Designing a minibinder against a GIY-YIG domain-containing protein

The target is a bacterial GIY-YIG domain-containing protein.

Target sequence: MFRHFYVYIIGNRNLTLYIGVTSNLVKRLFEHKNELVEGFSSKYKLHNLFYFEVFESVDEAIKREKQLKNWHREWKLNLIKKINPEFKDLYSEII

Starting binder, the first template: SEEEVAELRRIYRRIKQLLKDLFPVGSPSFDENRGPPENLDEAALKELQRAAREFLRLKRKIEAQ

Folding the sequences together gives this model.
């Protein structure tokens, strides 16, 4: 089976956002929720999954992550709102 | 199972087509600095997200076997 890569957006109640890329989304979200990922996401307690995309190409996933990181905050929020207007944690929907 | 793996591949082909349709200017292979498309198809974006969740649930089911 080919490996897959996930570009994801997590946040907190204040809608502070973090963009990441991983080959194992559920494991990475567990790490975020338990604050095992050092840096920005643990500092601001970014535990909730708001949005993600799936890729078979690591190069394409990395490019998409960089693109989303360069977006203005409002653009990221509007993308999320189109599919998740209540900013629910989607984690329960993928486990 | 081989049937579940085949289904996973079918779901991904749908995901890939939706990504291409939704983000042709901002595709991962072309322009890292491009903002969102002006007329983002909301129905297609919702379908992309549903397919992505379906994909991951099935992949996890396969891996747990």
């Amino acid at each position: 089976m080919f490996r897959h890569f996930y570009v994801y957006i997590i946040g907190n109640r204040n809608l502070t956002l973090y963009i990441g890329v991983t080959s194992n989304l559920v494991k990475r979200l567990f790490e975020h929720k338990n604050e095992l990922v050092e840096g920005f996401s643990s500092k601001y307690k970014l535990h909730n999954l708001f949005y993600f995309e799936v890729f078979e190409s690591v190069d394409e996933a990395i490019k998409r992550e960089k693109q989303l990181k360069n977006w203005h905050r409002e653009w990221k929020l509007n993308l999320i709102k189109k599919i998740n207007p209540e900013f629910k944690d989607l984690y329960s929907e993928i486990i | 199972s081989e049937e579940e793996v085949a289904e996973l591949r079918r779901i991904y082909r749908r995901i890939k087509q939706l990504l291409k349709d939704l983000f042709p200017v901002g595709s991962p292979s072309f322009d890292e600095n491009r903002g969102p498309p002006e007329n983002l198809d909301e129905a297609a974006l919702k379908e992309l997200q549903r397919a992505a969740r379906e994909f991951l649930r099935l992949k996890r089911k396969i891996e747990a076997q």

All structures and outcomes here are computed predictions, and none has been confirmed by experiment.

Q: Is predicted binding lost on changing the binder's tyrosine 12 to lysine?

A: Yes, it declines sharply. In the first helix, Tyr12 rests against target Val54, Phe55 and Glu56 and hydrogen-bonds to the Glu56 backbone. Lysine trades these for a salt bridge with Glu56 and contact with target Phe2. The charge pair seems a poor replacement for a broad ring with a hydroxyl.

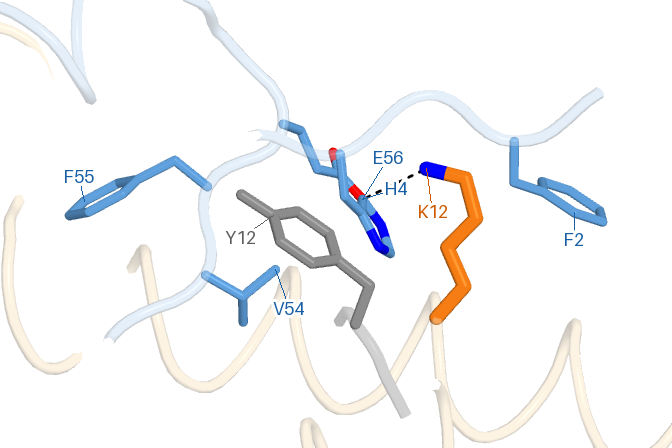
Tyrosine 12 to lysine, with the old side chain gray, the new one orange, and target Phe2, His4, Val54, Phe55 and Glu56 blue. Here and below, any dashes link polar atoms that lie close in one sampled model; the discussion ignores those that don't recur across predictions.

Q: Where does the variant with glutamate 32 to aspartate and alanine 52 to isoleucine land relative to the template?

A: Far below it, with no reliable binding arrangement predicted. In the template, loop residue Glu32 grazes target Asn70, and Ala52 in the second helix sits against target Phe52. Branched isoleucine may crowd that spot, but the two effects cannot be separated.

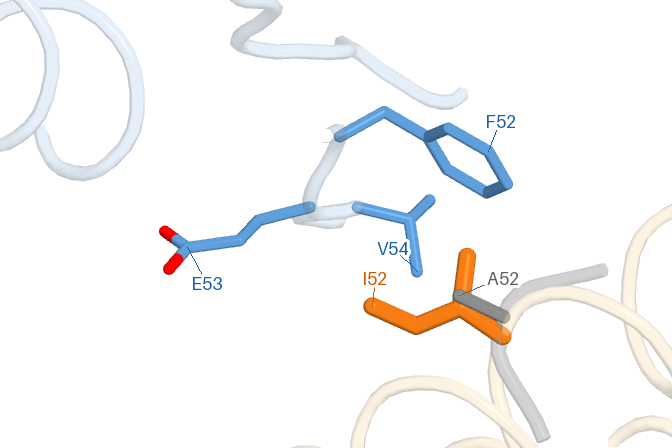
Alanine 52 to isoleucine, beside target Phe52, Glu53 and Val54.

Q: Does arginine 34 to alanine bring about stronger predicted binding than the template's?

A: Yes, and this variant becomes the template. Either residue hydrogen-bonds to target Trp71 through the loop backbone, so that bond needs no long side chain. Binder Phe30 gains contacts with target Phe55, Lys63 and Arg64, suggesting an indirect benefit as the loop settles differently.

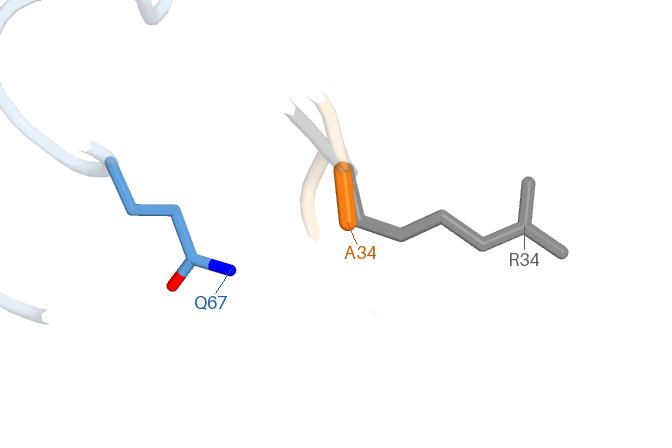
Arginine 34 to alanine, near target Gln67.

Q: Is predicted binding lost with tyrosine 12 to alanine plus alanine 52 to asparagine?

A: Yes, it falls steeply. Ala12 still touches target Glu56 but gives up the hydrogen bond and the packing against Val54 and Phe55. Asn52 adds a hydrogen bond to the target's Phe52 backbone and reaches Val54. Losing the ring is a plausible cause, though asparagine may share the blame.

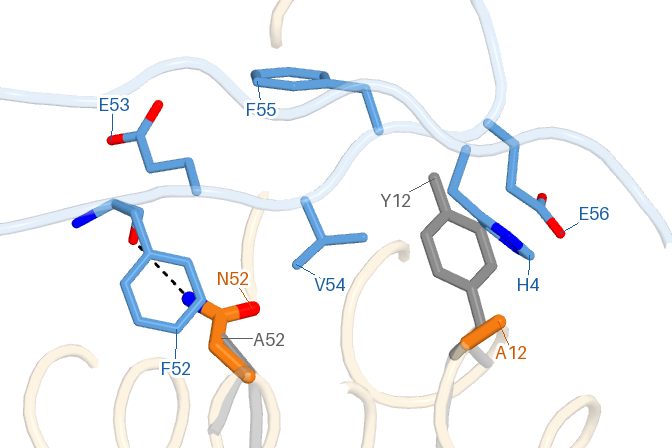
Tyrosine 12 to alanine and alanine 52 to asparagine, with target His4 and Phe52 through Glu56.

Q: Where does the variant with tyrosine 12 to phenylalanine and phenylalanine 55 to tyrosine land?

A: Far below the template in predicted binding. Lacking a hydroxyl, Phe12 loses the bond to the target's Glu56 backbone and leaves target Val54 and Phe55 for Phe2 and His4. In the binder's second helix, Tyr55 keeps target His4 but loses Val54. Keeping both positions aromatic is apparently not enough, though either substitution could be responsible.

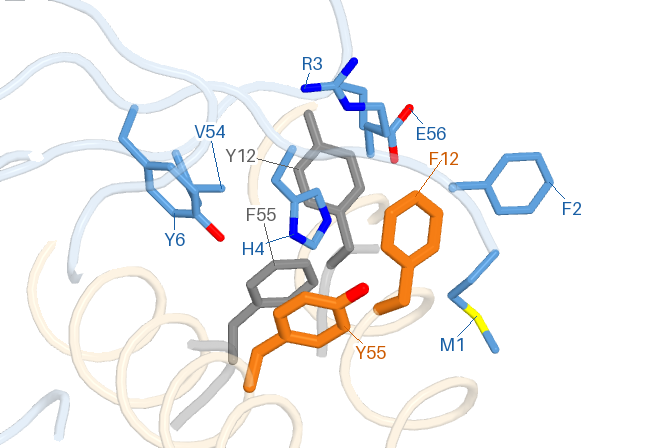
Tyrosine 12 to phenylalanine and phenylalanine 55 to tyrosine, with target Phe2, His4, Val54 and Glu56.

Q: Does proline 36 to methionine strengthen predicted binding?

A: No, it weakens. Pro36 in the loop lies against target Trp71 and Trp75. Methionine keeps both and extends to Asn78, Leu79 and Lys82, but binder Phe30 loses its hold on target Phe55, Lys63 and Arg64. That cost elsewhere in the loop may outweigh the longer reach.

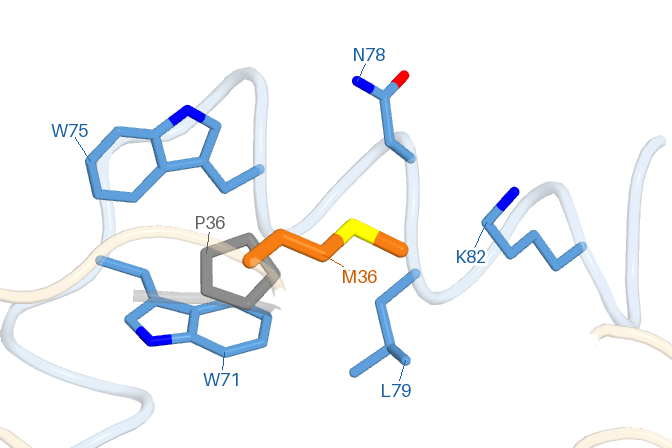
Proline 36 to methionine, with target Trp71, Trp75, Asn78, Leu79 and Lys82.

Q: Is predicted binding lost with arginine 53 to isoleucine?

A: No, it improves, and the substitution joins the template. Both side chains reach from the second helix to target Phe52, Glu93 and Ile94, but nonpolar isoleucine probably suits the phenylalanine and isoleucine better. Binder Ile15 also picks up target Val54, binder Gln49 packs against Phe52, and binder Arg60 regains a hydrogen bond to the Ile94 backbone.

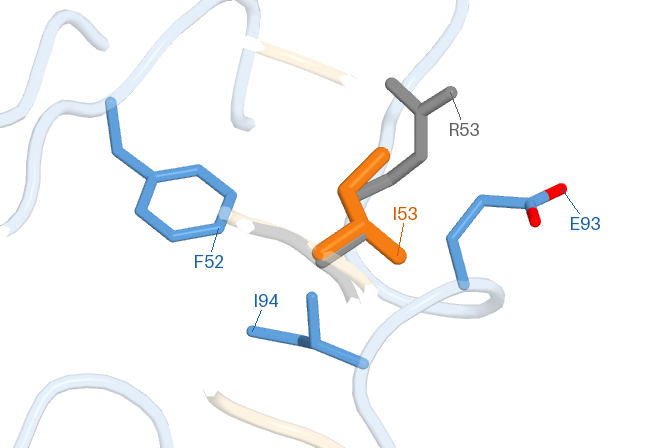
Arginine 53 to isoleucine, against target Phe52, Glu93 and Ile94.

Q: Where does the variant with proline 24 to alanine and glutamate 32 to proline land?

A: Above the template in the prediction, so both loop substitutions are carried forward. Position 24 has no consistent target contact before or after. Glu32 touches target Lys66 and bonds through its backbone to Asn70, whereas Pro32 only brushes Gln67 and Asn70. These contacts do not explain the gain, and either substitution might act through loop shape.

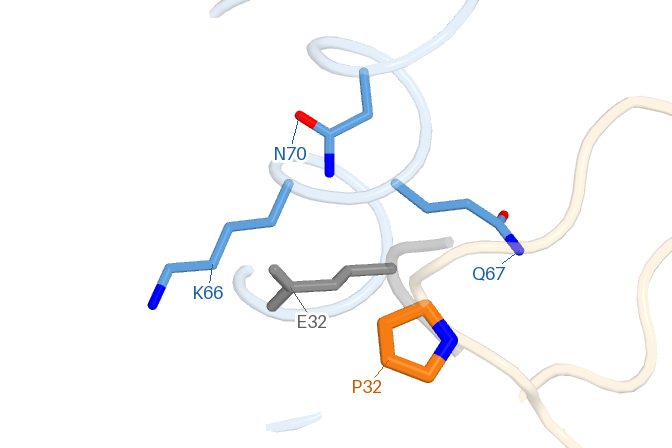
Glutamate 32 to proline, near target Lys66, Gln67 and Asn70.

Q: Do arginine 9 to methionine and alanine 34 to leucine together bring stronger predicted binding?

A: No, it matches that of the template, which is retained. Neither residue at position 9, in the first helix, steadily engages the target. Leu34 keeps the backbone hydrogen bond to target Trp71 and adds one to Gln67, with no net benefit for the pair.

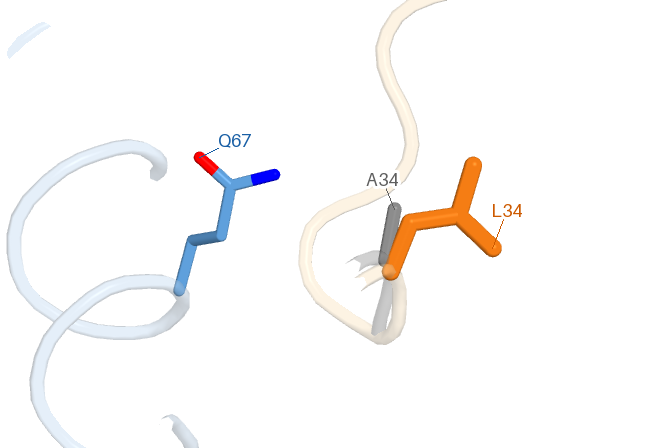
Alanine 34 to leucine, near target Gln67.

Q: Is predicted binding lost with phenylalanine 30 to proline?

A: Yes, it declines. The Phe30 ring lies along target Lys63 and Gln67, while proline makes no lasting contact. Binder Val25 also leaves target Phe55 and Glu60, and binder Asp31 loses its backbone bond to Gln67. Removing the ring while constraining the backbone probably unseats this stretch of loop.

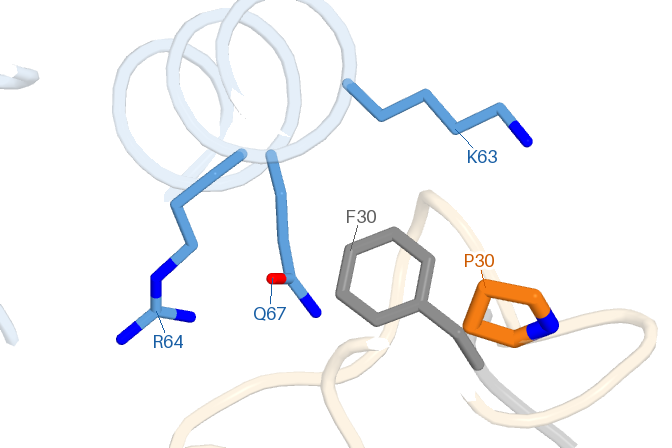
Phenylalanine 30 to proline, with target Lys63, Arg64 and Gln67.

Q: Where does the glutamate 42 to tyrosine variant land?

A: On par in predicted binding, so the template stands. Both residues meet target Lys82 from early in the second helix, although binder Leu40 loses that lysine in the variant. A negative charge appears dispensable here.

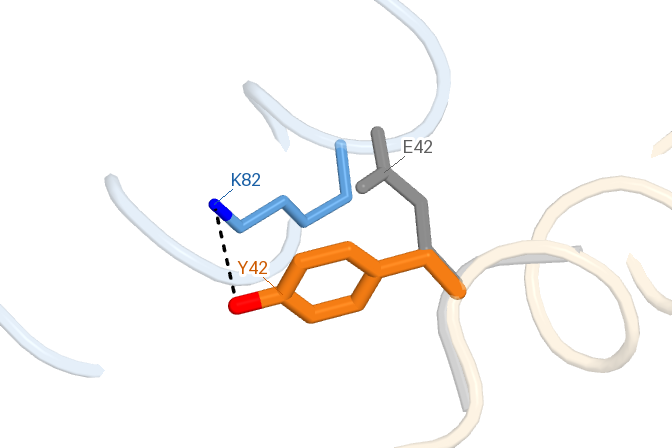
Glutamate 42 to tyrosine, beside target Lys82.

Q: Does changing alanine 34 back to arginine strengthen predicted binding?

A: No, it stays level, and alanine remains. Arg34 keeps the backbone bond to target Trp71 and adds one to Gln67, while binder Asn33 bonds to target Asn70. Alanine's earlier advantage thus seems to depend on context, since positions 24, 32 and 53 now differ.

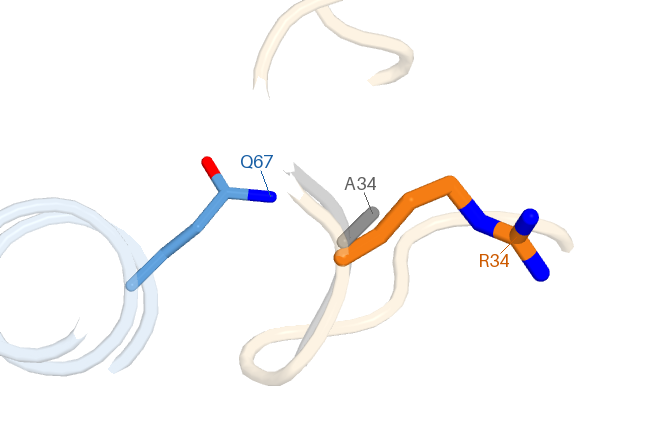
Alanine 34 to arginine, near target Gln67.

Q: Is predicted binding lost with arginine 57 to lysine?

A: No, it is preserved, and the template is unchanged. Arg57 in the second helix leans on target Glu93 and hydrogen-bonds to its backbone. The shorter lysine merely skims target Glu93 and Ile94, suggesting that the bond contributes little.

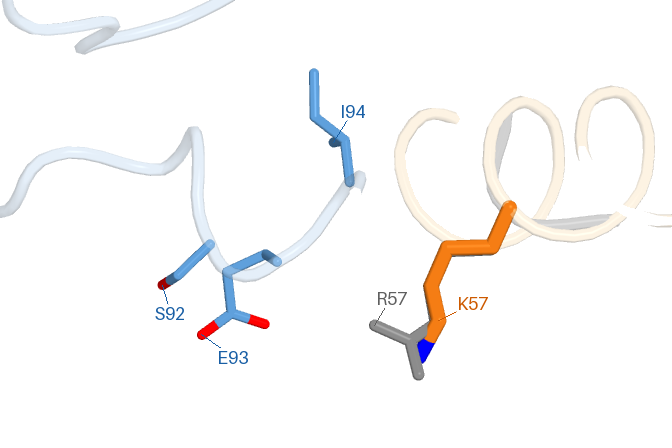
Arginine 57 to lysine, with target Ser92, Glu93 and Ile94.

Q: Where does the leucine 56 to valine variant land?

A: Level with the template in the prediction, so leucine stays. From the second helix, Leu56 fits among target Tyr6, Leu25, Phe52 and Ile94. Valine loses only Leu25, so a smaller nonpolar side chain apparently covers enough of this hydrophobic patch.

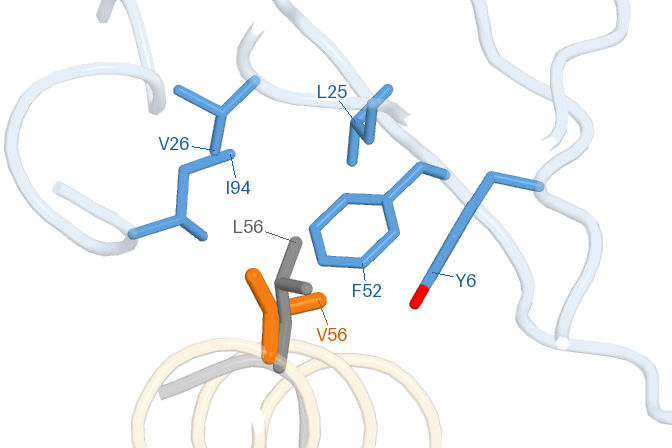
Leucine 56 to valine, among target Tyr6, Leu25, Val26, Phe52 and Ile94.

Q: Does proline 36 to leucine bring about stronger predicted binding?

A: No, it is about equal, and proline is kept. Leucine retains target Trp71 and Trp75 and adds Asn78 and Leu79, while binder Val25 loses target Glu60. Unlike methionine, it leaves binder Phe30's contacts intact, which may explain why it is tolerated, though the templates differ.

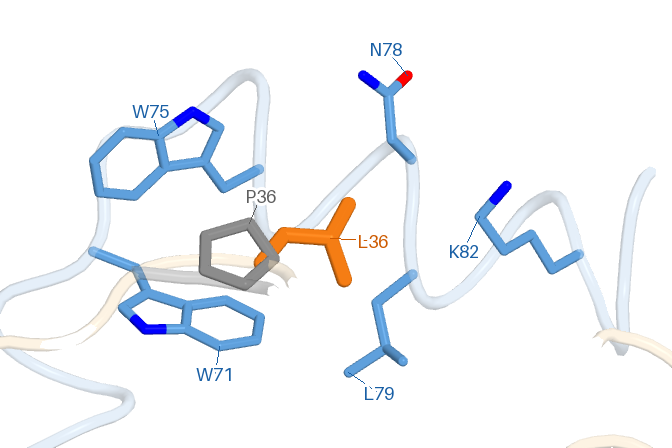
Proline 36 to leucine, with target Trp71, Trp75, Asn78, Leu79 and Lys82.

Q: Is predicted binding lost with isoleucine 62 to glutamine?

A: No, it holds steady, and the template carries on. Near the end of the second helix, Ile62 hardly reaches target Met1. Glutamine has no stable contact, and binder Lys59 stops packing against target His4. This position seems peripheral enough to accept a polar residue.

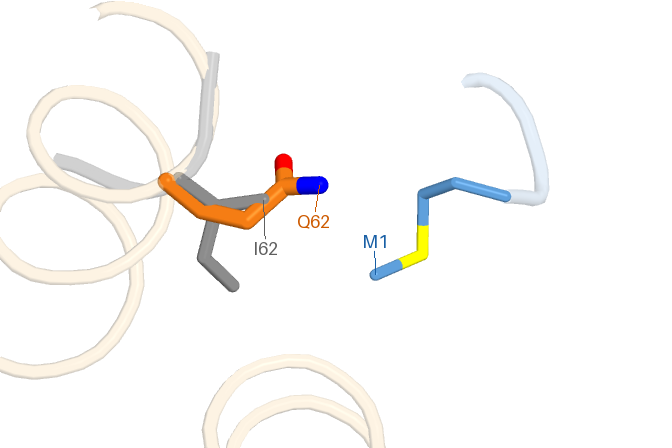
Isoleucine 62 to glutamine, near target Met1.

Q: Where does the glycine 26 to lysine variant land?

A: Below the template in predicted binding. Both residues only graze target Glu60, so the contacts leave the drop unexplained. Glycine may allow a loop conformation that is less comfortable for lysine.

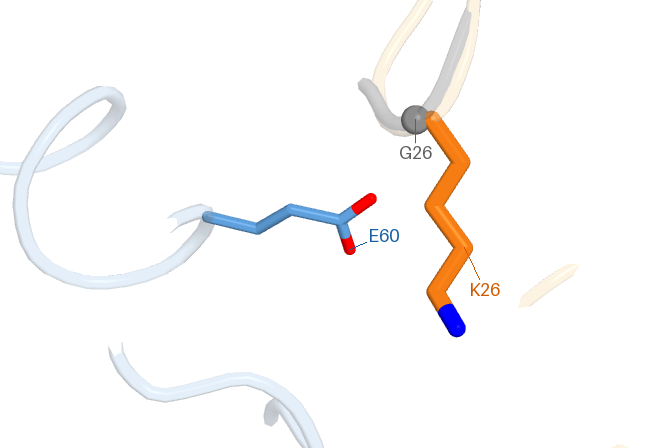
Glycine 26 to lysine, near target Glu60.

The best design carries proline 24 to alanine, glutamate 32 to proline, arginine 34 to alanine and arginine 53 to isoleucine. Its interface is confidently modelled, and its predicted binding is far better than the starting binder's.

Final sequence: SEEEVAELRRIYRRIKQLLKDLFAVGSPSFDPNAGPPENLDEAALKELQRAAIEFLRLKRKIEAQ

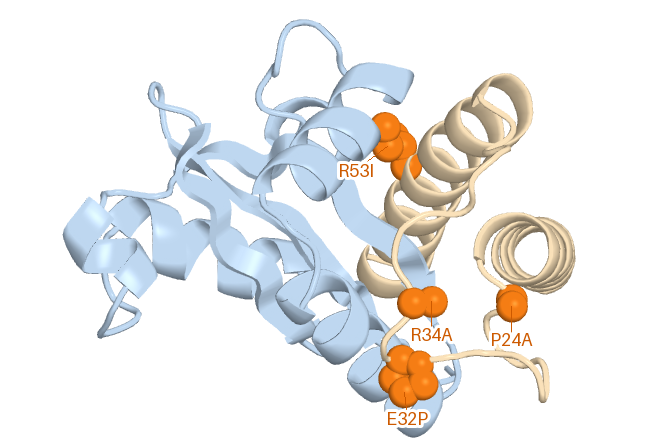
The final complex, with the target pale blue, the binder pale orange and the side chains that differ from the start as orange spheres.

The predictions favor a binder that covers the target strand around Phe52, Val54 and Phe55 and the adjoining patch at Tyr6 and Ile94. On the binder, that means tyrosine at 12 for both packing and a hydrogen bond, nonpolar isoleucine at 53, and leucine or valine at 56. Small Ala52 and aromatic Phe55 are prudent to keep, although they are replaced only in paired substitutions. Binder Leu19, Leu45, Gln49 and Arg60 also line the interface but are untested.

In the binder's loop, the predictions favor the Phe30 ring against target Lys63 and Gln67, glycine at 26, Ala24 together with Pro32, and proline or leucine at 36 against the target's tryptophans. Position 34 bonds through its backbone and, in the final template, tolerates larger side chains, while 42, 57 and 62 accept the substitutions tried. The changes to avoid are replacing Tyr12, or placing lysine at 26, proline at 30 or methionine at 36. Extra contacts alone do not ensure stronger predicted binding.